Client: My target is a tail terminator from Caudoviricetes: MPIANYTTTMTVNASVEKITKMLIKAGVRAIQTEYGPQGNARGLTFSMDTEWGERQFSLPVRVEGVLEALKRQKVEPRYQKFAHAERVAWRIAHDWLRAQLAIIDAGMTTTAEVFFPYLVLGYDQATPITAYKQYTTTQREIVQ

The starting design is a 63-residue minibinder: EIIIEEKGDYIVIYAKKPGKPEGKIVLAVKKKLWEDKKYREKYEEYLKKKYPKYRFRVVFVKD

Predicted structure:
């Protein structure tokens, strides 16, 4: 089964704008869109109120993973380009985020529960250290 | 250039390169936080660090 929305024509900027509007509607305090040196969108960092007070979450959008999936699935060559993978990755991120916000709104979960893996606990220089990263490091140390 | 737009209760900030048709959203923040000196200095420092060669331009746009 090909990756979801792999033929999308929606631009990265359109996806970011829709994500921004959704998070604004959900009451976000601040959103920072992360761009790489060449201007490519790489992820989002946003802060929201939680049961613990205001917390920050870092959501990476890993375009390279999407590009590899498109190549592995042998989709049409025109869809196997980095620029297109970027569009697909951000469309997937948009759709995923919409679902998460919907289940929070429905009372099925909380912001803290849904976004816990992305919770920023600190930084290694400019790189966020998320709860998932910390747990992964801890598990590796235990198994050693 | 950095373009600051007020949209309801939020400030949305774009980075636009000369000759490009549209800007990229770089920050969205609650207006109350942007009006608080402590938070505004934090976000301005972030923007200066990320976009050191951009010039700031305040633009009033309709939401």
């Amino acid at each position: 089964m090909p990756i979801a929305n792999y033929t999308t024509t929606m631009t990265v900027n359109a996806s970011v704008e829709k994500i921004t509007k959704m998070l604004i509607k959900a009451g976000v305090r601040a959103i920072q869109t992360e761009y790489g040196p060449q201007g490519n969108a790489r992820g989002l960092t946003f802060s929201m109120d939680t049961e613990w007070g205001e917390r920050q979450f870092s959501l990476p959008v890993r375009v390279e993973g999407v590009l590899e999936a498109l190549k592995r699935q042998k989709v049409e060559p025109r869809y196997q380009k980095f620029a297109h993978a970027e569009r697909v990755a951000w469309r997937i991120a948009h759709d995923w985020l919409r679902a998460q916000l919907a289940i929070i709104d429905a009372g099925m979960t909380t912001t803290a529960e849904v976004f816990f893996p992305y919770l920023v606990l600190g930084y290694d220089q400019a790189t966020p250290i998320t709860a998932y990263k910390q747990y992964t490091t801890t598990q590796r140390e235990i198994v050693q | 250039e950095i373009i600051i737009e007020e949209k309801g209760d939020y400030i949305v900030i774009y980075a636009k390169k000369p000759g490009k048709p549209e800007g990229k959203i770089v920050l969205a923040v609650k207006k109350k936080l942007w009006e608080d000196k402590k938070y505004r200095e934090k976000y301005e420092e972030y923007l200066k660090k990320k976009y050191p060669k951009y010039r700031f331009r305040v633009v009033f746009v309709k939401d």

Where do they meet?

Consultant: The binder's second strand pairs with the target strand running from R29 to Y35, while its side chains also reach the neighboring target helix around T20 and I24. Every structure and effect on binding here is computed rather than measured. Each mutant is compared with the best design so far, the reference.

Client: Binder K24 lies against target Y35 and hydrogen-bonds to the G39 backbone, while binder Y51 grazes target T33 and Y35. Should K24Y with Y51T bind worse than the starting reference?

Consultant: Yes, far worse by prediction. No reliable pose emerges, so contacts cannot tell us which mutation is responsible.

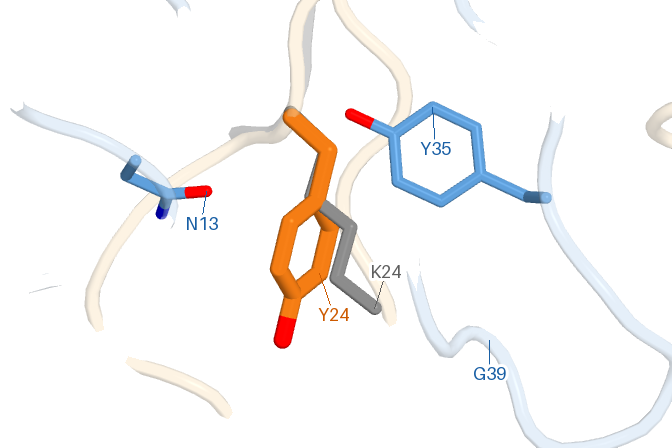
Binder K24Y, old side chain gray and new orange, with target N13, Y35 and G39 in blue. Throughout, dashed lines are the polar contacts of just the one model drawn; only those that persist from model to model count as bonds in the text.

Client: Binder L27 brushes target I31 and Q32, and binder K30 rests on target R29, pairing with its backbone. Do L27K and K30A make a better binder?

Consultant: No, a much worse one is predicted, without a dependable pose. Changing the pairing strand twice may unsettle it.

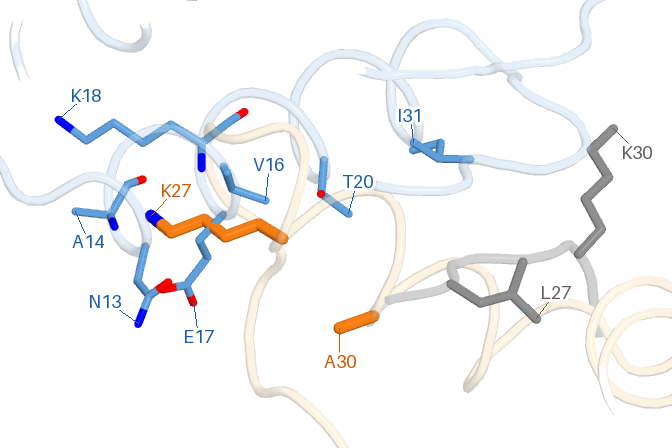
Binder K30A and L27K, overlaid on the earlier pose, with target N13, A14, V16, E17, K18, T20 and I31.

Client: Binder V29 sits against target A30. Judge V29W: does binding drop?

Consultant: Yes, predicted binding drops steeply, and the binder's placement becomes uncertain. Tryptophan is probably too bulky where the strands meet.

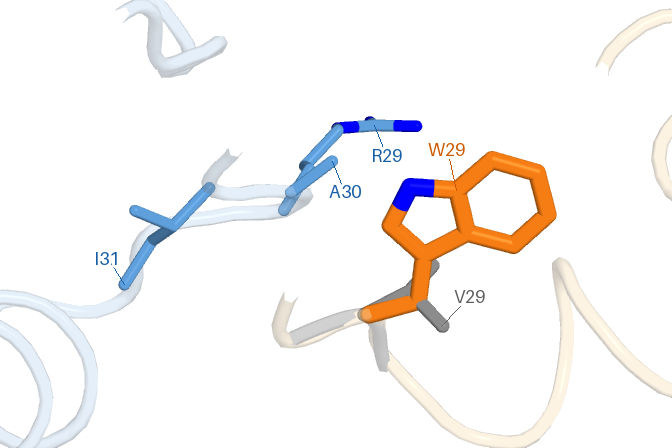
Binder V29W with target R29, A30 and I31.

Client: Binder I25 touches target E17 and T20, with backbone hydrogen bonds to T33 and Y35. Which way, if any, would I25Q move binding?

Consultant: Upward, in the prediction, making this the reference. Q25 contacts target V16 and T20, hydrogen-bonds to T20 and keeps the Y35 backbone bond. Binder Y51 now bonds to target T33's backbone and leans on Y35, while binder E22 loses its bond to target N13. The amide plausibly suits threonine's hydroxyl, which isoleucine's side chain cannot bond.

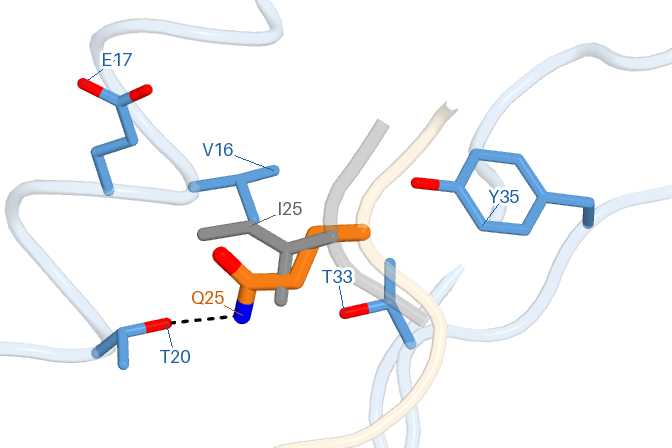
Binder I25Q with target V16, E17, T20, T33 and Y35.

Client: Should K24I, replacing the binder lysine that meets target Y35 and G39, bind worse than the reference?

Consultant: Yes, it is expected to be far worse. Isoleucine still touches target Y35, but the G39 bond disappears and binder V26 loses contact with Y35. Hydrophobic contact apparently cannot replace lysine's long, charged side chain.

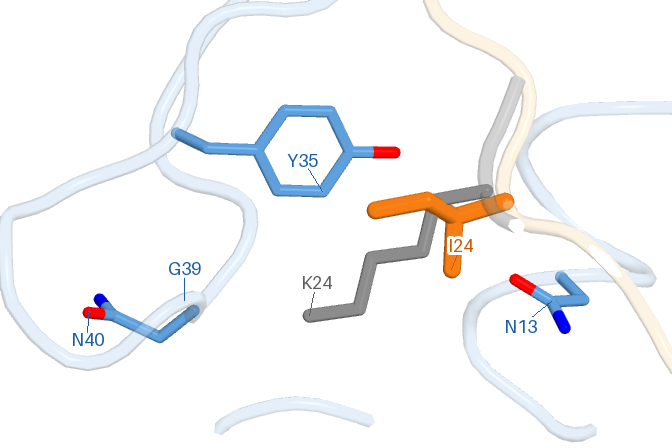
Binder K24I with target N13, Y35, G39 and N40.

Client: Binder Y10 contacts target I24 and V28, bonding to the latter's backbone. Binder Q25 meets target V16, T20 and Y35, and binder D63 touches target I24. Do Y10L, Q25E and D63N improve the binder?

Consultant: No, modelled binding is much weaker. L10 retains only target I24, E25 keeps its hydrogen bonds but loses the packing against T20, and N63 has no stable partner. Binder Y51 also loses its hold. The missing ring or added charge could be responsible.

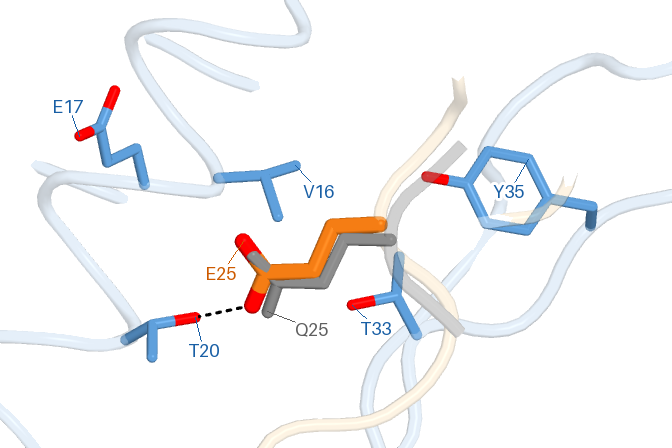
Binder Q25E with target V16, E17, T20, T33 and Y35.

Client: Binder K49 has no lasting target contact, and D63 touches target I24. Does binding drop with K49S and D63N?

Consultant: Yes, it is predicted to drop. Neither new residue holds the target. Binder E22 regains target N13, but binder Y51 loses target T33 and Y35, so the cost may be indirect.

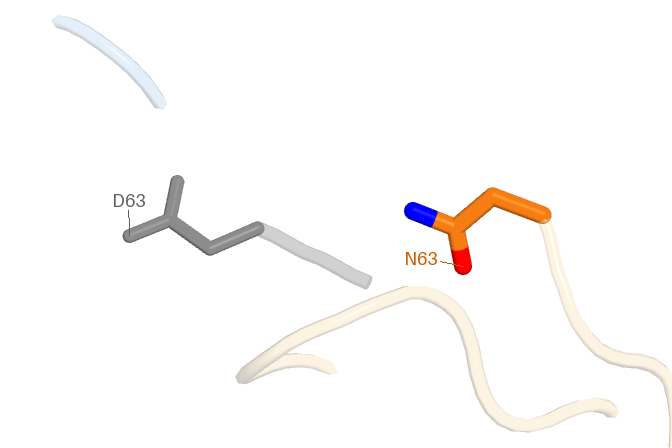
Binder D63N, with the old binder overlaid on the new pose and no target residue near enough to draw.

Client: Binder L27 skims target I31 and Q32, and binder Y39 skims target R29 and E54. Where would L27V with Y39W move binding?

Consultant: Sharply downward, as computed. V27 keeps the faint contacts, while W39 makes no steady ones. Binder Y43 slides from target A30 to Q32, and binder Y51 loses its hold again. The binder's second helix may sit differently.

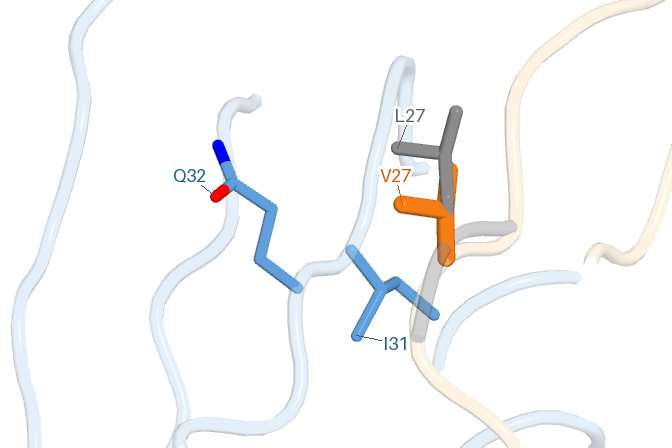
Binder L27V with target I31 and Q32.

Client: Binder Y46 rests on target Q32, and binder V61 just reaches target I24. Should Y46H with V61W bind worse?

Consultant: Yes, the prediction is worse than the reference. H46 only grazes Q32, and W61 finds no regular partner. Binder Y43 trades target A30 for Q32, and binder Y51 loses its bond to target T33. Histidine's smaller ring may cover Q32 less well, though neither mutation is isolated.

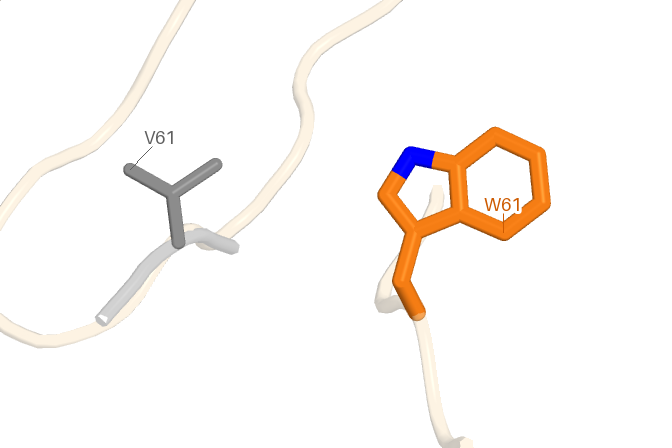
Binder V61W, with the old binder overlaid on the new pose and no target residue within drawing range.

Client: Binder V29 and Y43 both touch target A30, while binder Y51 engages target T33 and Y35. Do V29L, Y43D and Y51W make a better binder?

Consultant: No, a far worse one is expected. L29 keeps A30, D43 disengages, and W51 keeps Y35 without the T33 bond. Binder Y10 loses target V28, although binder K7 gains a salt bridge to target E17. Aspartate may be a poor neighbor for the nonpolar A30.

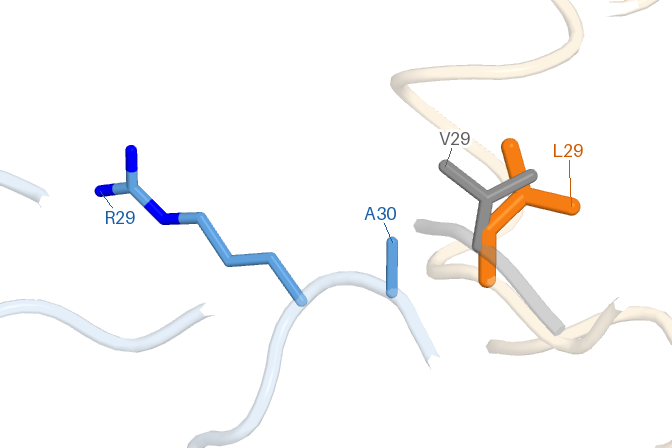
Binder V29L with target R29 and A30.

Client: Binder Y10 and Y51 hydrogen-bond to the target backbone at V28 and T33, respectively. Judge Y10W with Y51F: does binding fall?

Consultant: Yes, computed binding falls a long way. W10 touches target I24, V28 and R29 without the bond, and F51 has no steady contact. New hydrogen bonds elsewhere do not compensate, suggesting that at least one tyrosine hydroxyl matters in this reference.

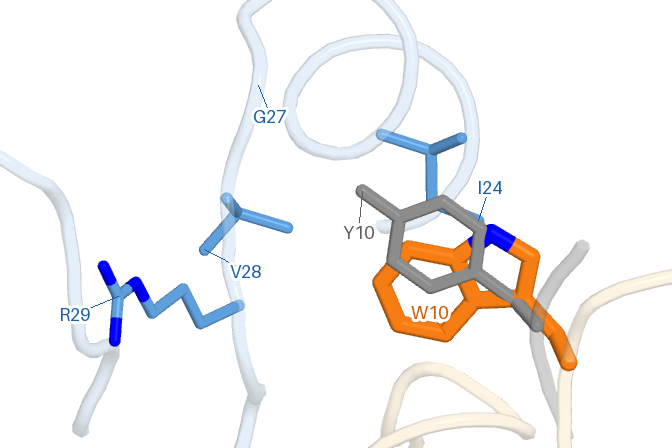
Binder Y10W with target I24, G27, V28 and R29.

Client: Binder K24 meets target Y35 and G39, binder A28 pairs with target I31, and binder V29 touches target A30. Which way would K24F, A28S and V29A move binding?

Consultant: Far downward, by prediction. Those contacts all survive except the G39 bond. Losing lysine is a plausible cause given K24I, but the other mutations may contribute.

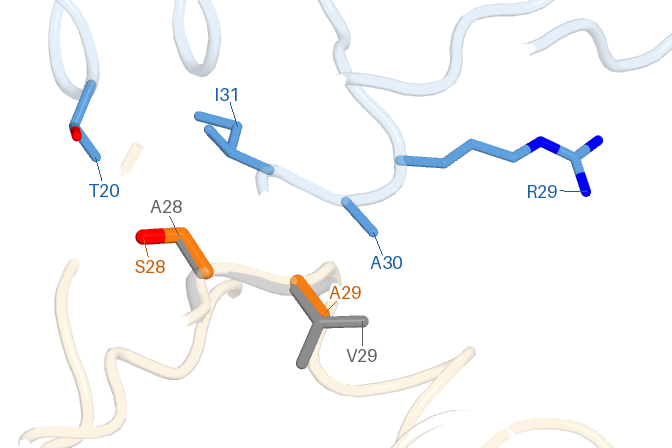
Binder A28S and V29A with target T20, R29, A30 and I31.

Client: Binder G8, in a loop, has no stable target contact, while D63 touches target I24. Should G8Y with D63N bind worse?

Consultant: No, it is predicted to bind better and becomes the reference. Y8 has no steady partner, but N63 meets target K21 and K25. Binder Y10 trades target V28 for T20, binder K30 gains target I24, and binder K24 loses its bond to target G39. Broader contact with the target helix may explain the gain. D63N also appears in weaker mutants, so it cannot simply take the credit.

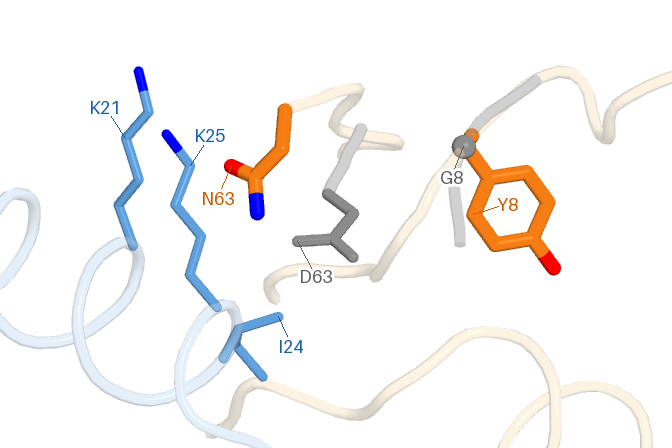
Binder D63N and G8Y with target K21, I24 and K25.

Client: Binder K30 now touches target I24, V28 and R29, binder Y46 touches target Q32, and binder R57 has no lasting contact. Do K30L, Y46W and R57T make a better binder?

Consultant: Yes, they do in the prediction, and this becomes the reference. L30 keeps the packing and backbone bond with R29, W46 covers Q32, and T57 stays free. Binder Y8 gains target I24 and K25, and binder Y10 gains target K21, although packing against target V16 and I31 is lost. Aromatic coverage of the helix may help, but individual contributions are unresolved.

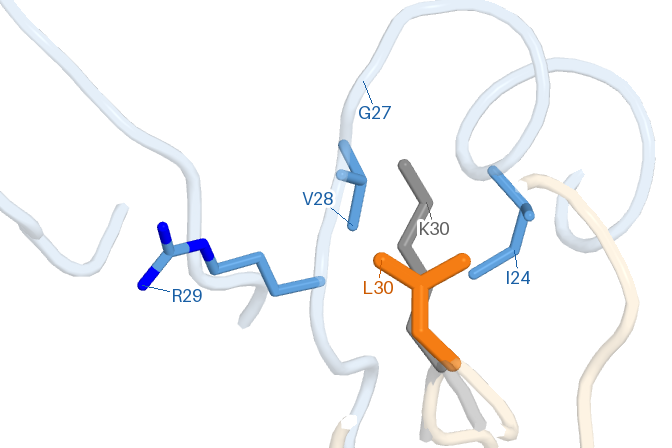
Binder K30L with target I24, G27, V28 and R29.

Client: Binder K24 rests on target Y35, and binder L30 on target R29. Judge K24V with L30F: does binding drop?

Consultant: Yes, modelled binding drops heavily. V24 still meets Y35, while F30 keeps the backbone bond but leans on target I24. Binder Y10 loses target K21. The G39 bond is already absent, so any benefit from lysine here probably lies in its charge or reach.

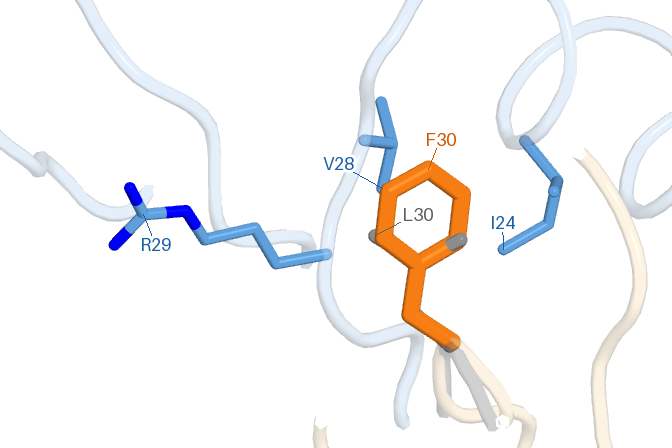
Binder L30F with target I24, V28 and R29.

Client: Binder Y10 spans target T20, K21 and I24, and binder N63 touches target K25. In what direction would Y10R with N63W move binding?

Consultant: Steeply downward, as predicted, and the pose shifts. R10 keeps only target I24, W63 moves onto T20 and I24, and binder Y8 leaves the helix. Binder Y39 also loses a hydrogen bond to target E54. Arginine may suit this lysine-bearing helix poorly, or tryptophan may crowd it.

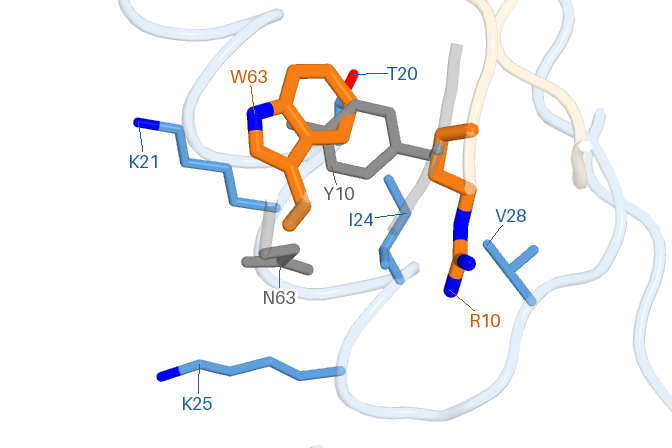
Binder Y10R and N63W with target T20, K21, I24, K25 and V28.

Client: Which design comes out best?

Consultant: The one carrying G8Y, I25Q, K30L, Y46W, R57T and D63N, predicted to bind far better than the start: EIIIEEKYDYIVIYAKKPGKPEGKQVLAVLKKLWEDKKYREKYEEWLKKKYPKYRFTVVFVKN

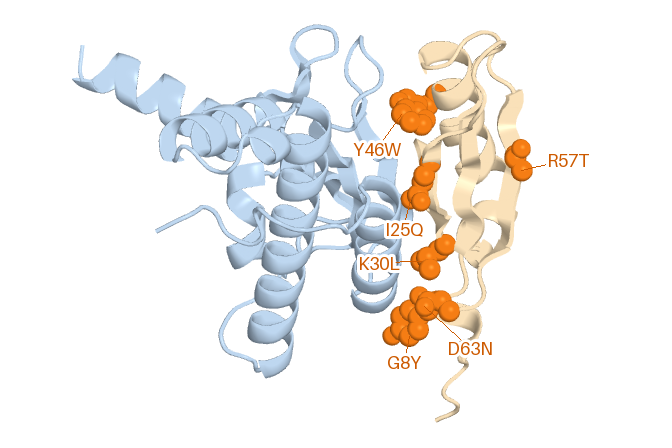
The final complex, target pale blue and binder pale orange, with side chains changed from the start as orange spheres.

Client: What does this target want from a binder?

Consultant: The predictions favor a paired strand, with binder V26, A28 and L30 bonding to the backbones of target T33, I31 and R29. Along that binder strand, they prefer lysine at 24 against target Y35, neutral, polar glutamine at 25 for target T20, and compact valine at 29.

Around it, the favored combination lays binder Y8, Y10 and N63 on the target helix, places the rings of binder Y43 and W46 over target A30 and Q32, and bonds binder Y39 to target E54.

The predictions argue most clearly against hydrophobic replacements for binder K24 and tryptophan at 29. Replacing binder Y10, L27 or Y51 also looks risky, though that evidence comes only from combined mutations.